The target is a bacterial rhodanese domain-containing protein, and the sequence shown may cover only one domain of it. The site under study is a patch of strand, loop and helix, approached here by a 114-residue nanobody.

Target sequence: MKNSIRALLSIAIAAVAVSACNQQSLVSPHPAITNISVADAYKLYNENLTNMSFIVLDVRKPDEFSGGHITGAVNLNYQDPLFQQNAAALDKSKVYLVYCKAGTRSAKASEAMANMGFKKIYNMTGGFDSWSASGYPSEK

Starting nanobody: QVQLVETGGGLVQPGGSLRLSCTASGFTFSGYIMTWYRQAPGKQRELVAVIYGYNGSTNYTDSVRGRFTISRDNTKNMVYLQMNSLKPEDTAVYYCNVIGNSSWGQGTQVTVSS

Residues are numbered sequentially along each chain, not by an antibody scheme. All structures and binding changes come from a computational model of the interface, and none is measured.

At the start, the nanobody's CDR1 lies along target V74 and N75, its CDR2 reaches from target M52 and I55 across to D91, K94 and Y96, and its CDR3 meets target L76 and N86. Framework L47 and CDR2 V50 both rest on target A89. Each design edits the parent sequence, meaning the best one so far, and is compared with it.

The first edit is Y54->T in CDR2, where the tyrosine lies against target G72. The variant's predicted affinity is far lower than that of the parent sequence. The model cannot place it reliably on the target. Threonine is short and branches close to the backbone, so it may be unable to reach the surface the ring covers.

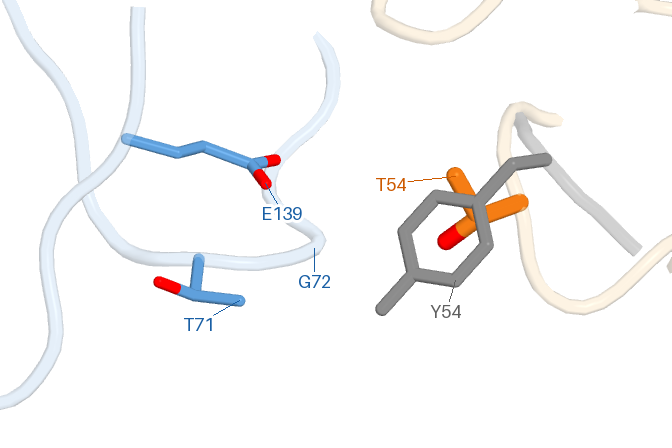
Binder edit Y54->T near target T71, G72 and E139, with the old side chain in gray, the new one in orange and target residues in blue. In every panel, a dashed line is a polar contact in that particular model; only those that persist from model to model count as bonds in the text.

Consider Y52->F, also in CDR2. This tyrosine sits among target I55, L90, K94 and Y96, and hydrogen bonds to Y96 and the backbone of D91. Modelled affinity is sharply lowered, and no dependable binding position emerges. Phenylalanine keeps the ring and removes only the hydroxyl, which suggests that the hydrogen bonds are central to holding this residue in place.

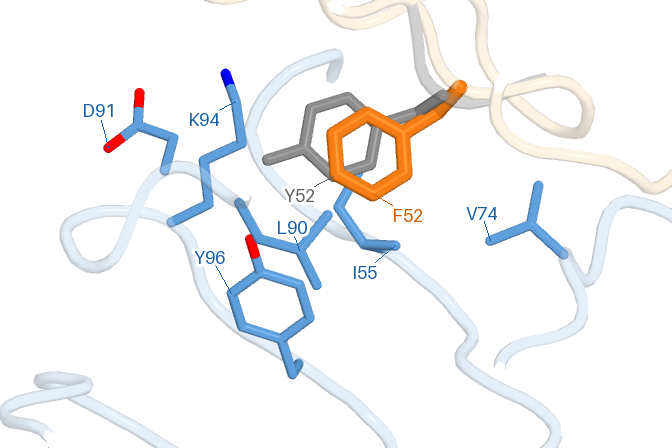
Y52->F laid onto the earlier design's pose, with target I55, V74, L90, D91, K94 and Y96.

In CDR3, I99->A shortens a side chain that touches target L76 and N86. For this variant, computed affinity declines steeply. Its placement is uncertain, but a lone methyl group probably leaves empty the space that isoleucine fills beside the target leucine.

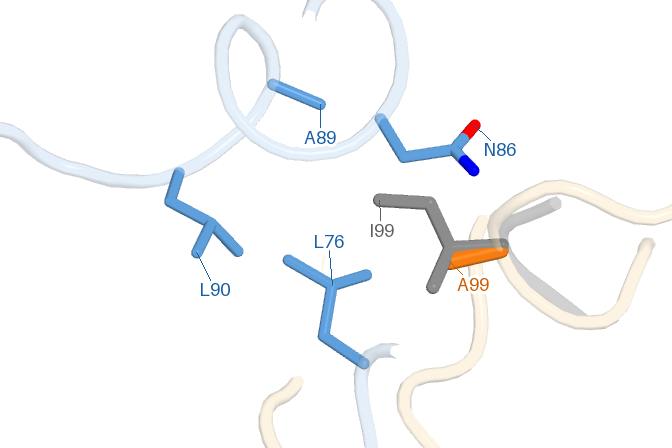
I99->A laid onto the earlier design's pose, with target L76, N86, A89 and L90.

I99->G removes that same side chain, and its reach to target L76 and N86, altogether. Placed in the parent sequence, it shifts predicted binding very unfavorably, again without a settled pose. Glycine may also loosen the loop, though the alanine result suggests that losing nonpolar bulk is enough.

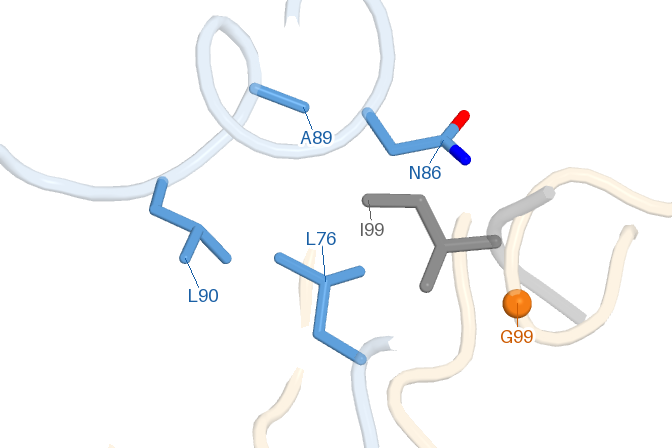
I99->G laid onto the earlier design's pose, with target L76, N86, A89 and L90.

G31->T + Y52->L alters the CDR1 glycine, whose backbone hydrogen bonds to that of target N75, and the tyrosine bonded to target D91 and Y96. The model suggests that the pair leaves affinity far lower than before, and it finds no convincing arrangement. Leucine lacks the hydroxyl, as phenylalanine does, which could account for the loss. The threonine's share is unknown.

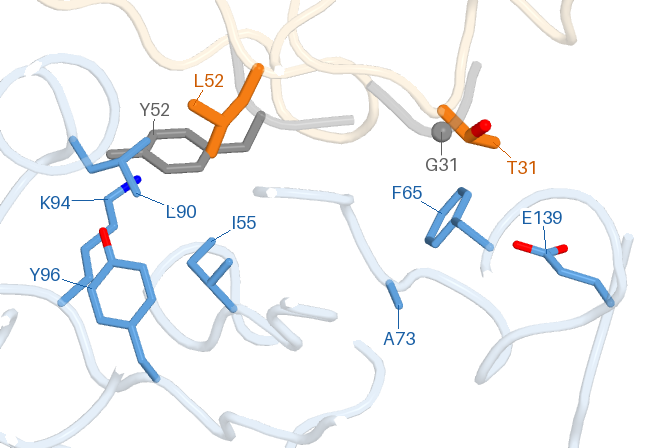
G31->T + Y52->L with target I55, F65, A73, L90, K94, Y96 and E139.

G31->E + G100->Q replaces two glycines that hydrogen bond through their backbones, to target N75 and N86 respectively. Per the model, this greatly lowers affinity, and the complex is not reliably placed. Glycine lets a backbone approach closely, so a long side chain could obstruct either contact, but the two edits cannot be separated.

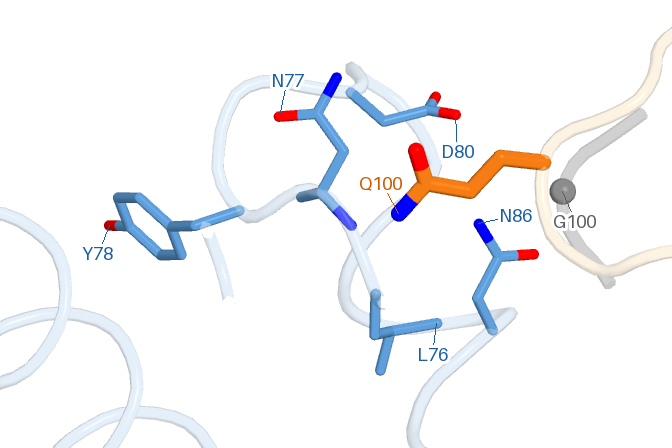
G100->Q laid onto the earlier design's pose, with target L76, N77, Y78, D80 and N86.

Y54->R returns to the tyrosine lying against target G72. Seemingly, this variant's modelled affinity is higher than that of the parent sequence. The arginine forms a salt bridge with target E139. Its length and positive charge plausibly let it reach an acidic partner that the tyrosine leaves unused. R54 is carried forward.

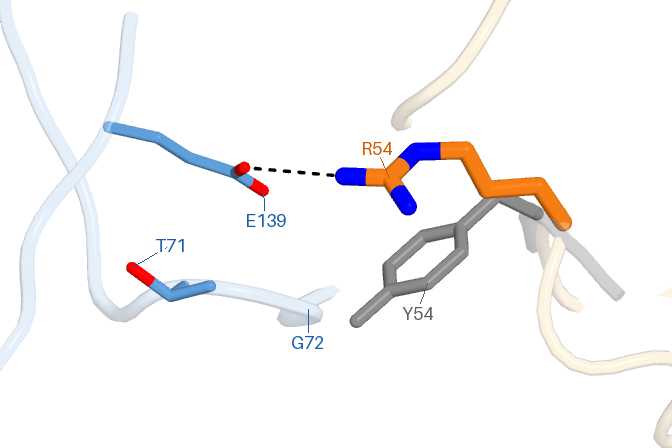
Y54->R with target T71, G72 and E139.

Next comes S57->A + I99->L. The CDR2 serine touches target M52 and hydrogen bonds to its backbone and to target K94, while the isoleucine meets target L76 and N86. Relative to the parent sequence, predicted affinity is raised. A57 gives up the hydrogen bonds and only grazes target M52, I55 and K94, whereas L99 keeps the isoleucine's partners and adds target A89 and L90. Leucine may fit this largely nonpolar patch better, although neither edit is tested alone. Both are kept.

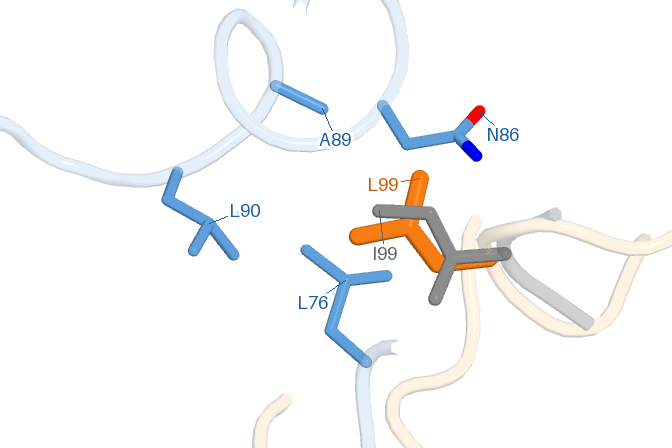
I99->L with target L76, N86, A89 and L90.

F29->I + N55->F changes a CDR1 residue with no steady target contact and a CDR2 asparagine that hydrogen bonds to the backbone of target F54. For this variant, computed affinity improves. I29 likewise makes no steady contact, but F55 spreads across the target loop of L49, T50, N51 and M52. Binder Y32 now lies against target F65 and N75, and binder I33 reaches target L76. In exchange, the salt bridge from R54 to target E139 goes, as does the packing of binder Y52 on target K94 and of binder N59 against target D91. The ring's broad coverage is a plausible source of the gain, but an indirect effect of I29 cannot be excluded. Both edits join the parent sequence.

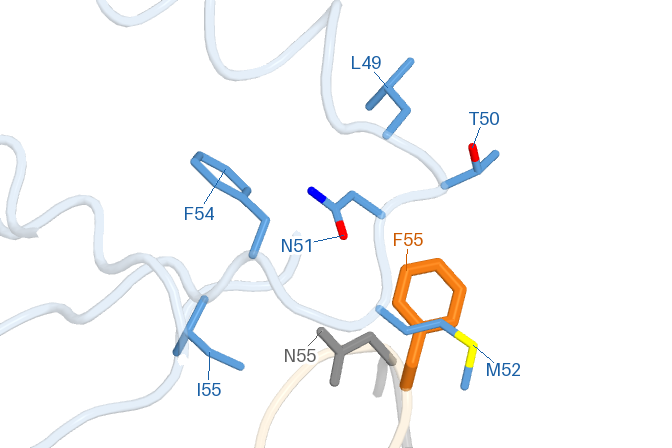
N55->F with target L49, T50, N51, M52, F54 and I55.

Y52->R + F55->H replaces two CDR2 rings: the tyrosine set among target I55, L90 and Y96 and bonded to D91 and Y96, and the phenylalanine covering target L49 to M52. Placed in the parent sequence, the pair shifts predicted binding strongly for the worse, with no trustworthy pose. Both replacements are more polar, and either could disrupt nonpolar packing.

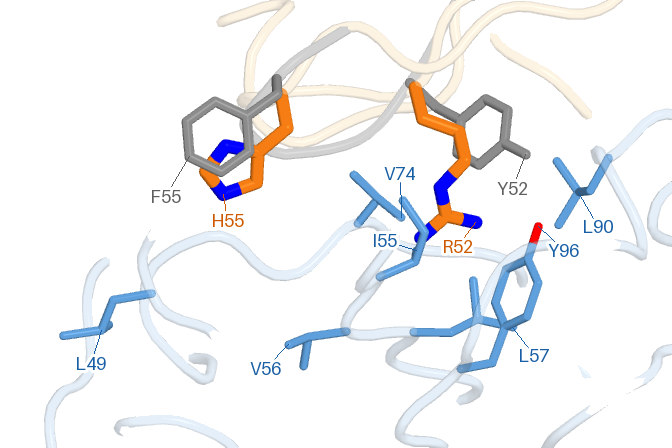
Y52->R + F55->H laid onto the earlier design's pose, with target L49, I55, V56, L57, V74, L90 and Y96.

Y52->N + A57->R changes the same hydrogen-bonding tyrosine along with the alanine that brushes target I55 and K94. The model suggests that affinity ends up much lower than before, and it cannot position the binder with confidence. Asparagine can hydrogen bond but is probably too short to reach the tyrosine's partners. Arginine might also crowd or repel target K94.

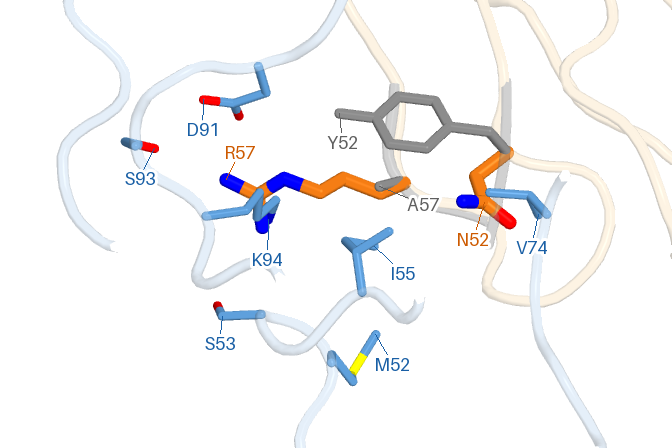
Y52->N + A57->R laid onto the earlier design's pose, with target M52, S53, I55, V74, D91, S93 and K94.

R54->T edits an arginine that by now makes only glancing contact with target Y45, L49 and G72. Per the model, it lowers affinity by a wide margin. T54 has no steady target contact. Binder Y32 loses target F65 and N75 and binder I33 loses target L76, while binder Y52, N59 and L99 pick up target K94, D91 and A89 respectively. The arginine's own faint contacts do not explain so large a drop. Since threonine fares poorly here in two backgrounds, it may disturb the shape of CDR2 and the seating of the whole binder.

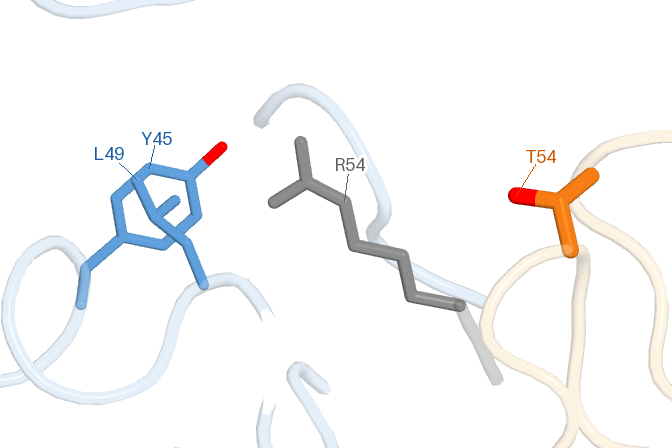
R54->T with target Y45 and L49.

G31->P + I33->M changes two CDR1 residues, the glycine bonded to the backbone of target N75 and the isoleucine touching target V74, L76 and L90. This variant's predicted affinity is lower than that of the parent sequence. M33 keeps the same partners, while P31 rests on target F65 and loses the backbone bond. Binder Y32 leaves target F65 and N75, and binder F55 leaves target L49. New packing of binder N59 against target L90 and D91, and of binder L99 against target A89, apparently does not compensate. Proline's rigid backbone may upset the pairing with the target strand, though methionine could contribute.

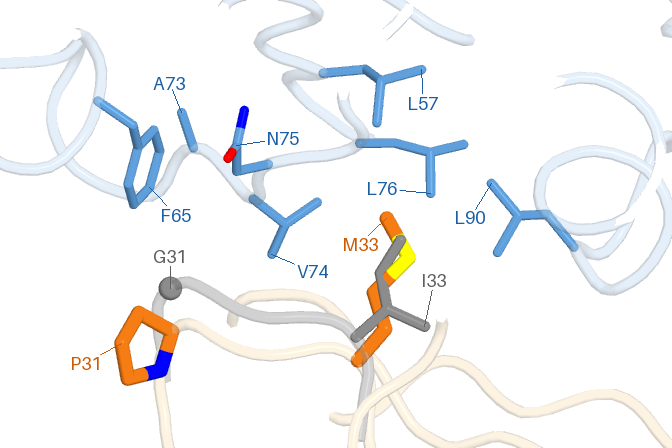
G31->P + I33->M with target L57, F65, A73, V74, N75, L76 and L90.

Consider Y52->I + N59->I, in which the tyrosine is bonded to target D91 and Y96 and the CDR2 asparagine to the backbone of target A89 and L90. Modelled affinity is greatly lowered. I52 retains only target I55, and I59 lies against target L90 and D91. Binder L99 gains target A89, but binder Y32 loses target F65 and N75. Neither isoleucine side chain can hydrogen bond, so nonpolar contact seems a poor substitute at one or both positions.

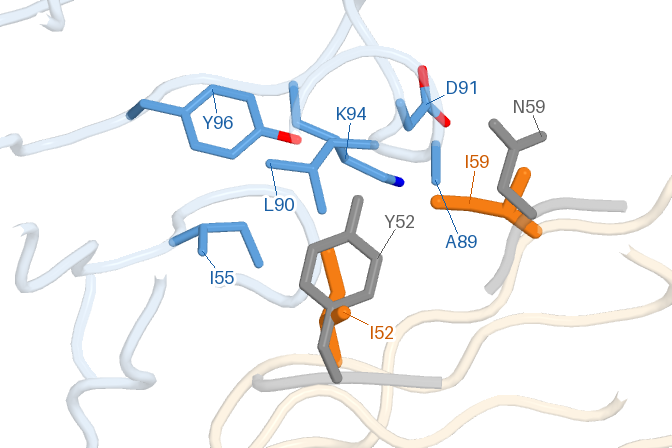
Y52->I + N59->I with target I55, A89, L90, D91, K94 and Y96.

Y52->R alone replaces the tyrosine lodged among target I55, L90 and Y96 and bonded to D91 and Y96. For this variant, predicted affinity declines severely, and no reliable pose is found. The edit is therefore damaging without F55->H. A flexible, charged side chain probably suits neither the nonpolar neighbors nor the nearby target K94.

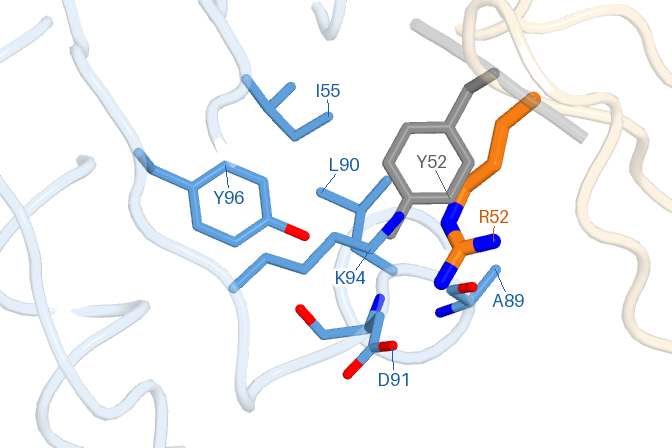
Y52->R with target I55, A89, L90, D91, K94 and Y96.

G56->V + T58->I changes a CDR2 glycine with no steady target contact and a threonine that just reaches target D91. In the parent sequence, the pair shifts computed binding very unfavorably. V56 grazes target M52, and I58 stays at the fringe of target D91. Binder A57 gains target K94 and binder L99 gains target A89, but binder V50 loses A89 and binder Y32 loses target F65 and N75. The edited residues' contacts explain little. One possibility is that the CDR2 turn needs glycine's backbone freedom.

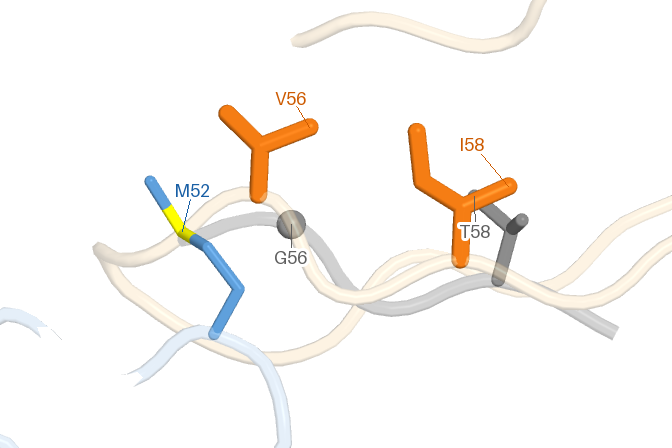
G56->V + T58->I with target M52.

The best design overall carries F29->I + Y54->R + N55->F + S57->A + I99->L. It is predicted to bind far better than the starting nanobody, with a confidently modelled interface.

Final nanobody: QVQLVETGGGLVQPGGSLRLSCTASGFTISGYIMTWYRQAPGKQRELVAVIYGRFGATNYTDSVRGRFTISRDNTKNMVYLQMNSLKPEDTAVYYCNVLGNSSWGQGTQVTVSS

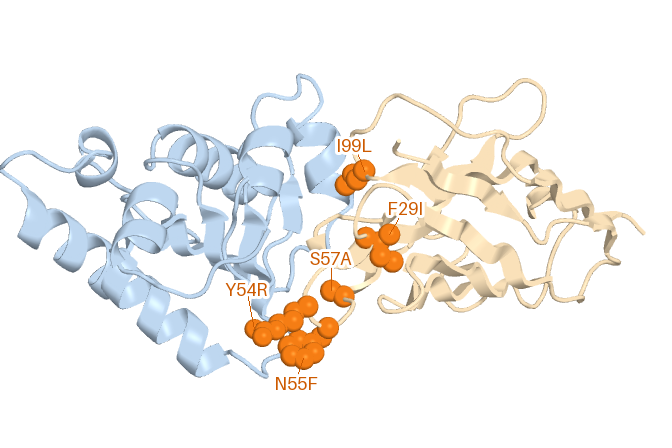
The whole final complex, with the target in pale blue, the binder in pale orange and side chains that differ from the start as orange spheres.

Against this target, the predictions favor tyrosine at binder position 52, with its ring among target I55, L90 and Y96 and its hydroxyl available to Y96 and the D91 backbone. Even phenylalanine is heavily penalized. Binder position 99 needs a bulky aliphatic residue beside target L76 and N86, leucine in the best design, and not alanine or glycine. At binder position 54, arginine is preferred to tyrosine and threonine is to be avoided, although the salt bridge to target E139 does not persist. Phenylalanine at binder position 55, covering target L49 to M52, is supported as part of a paired edit.

The rest of the modelled interface rests on binder Y32 against target F65 and N75, binder I33 against target V74, L76 and L90, binder L47 and V50 against target A89, and binder N59 bonded to the backbone of target A89 and L90. The predictions also favor keeping the binder's glycines at 31, 56 and 100, with the caution that each is changed only alongside another edit.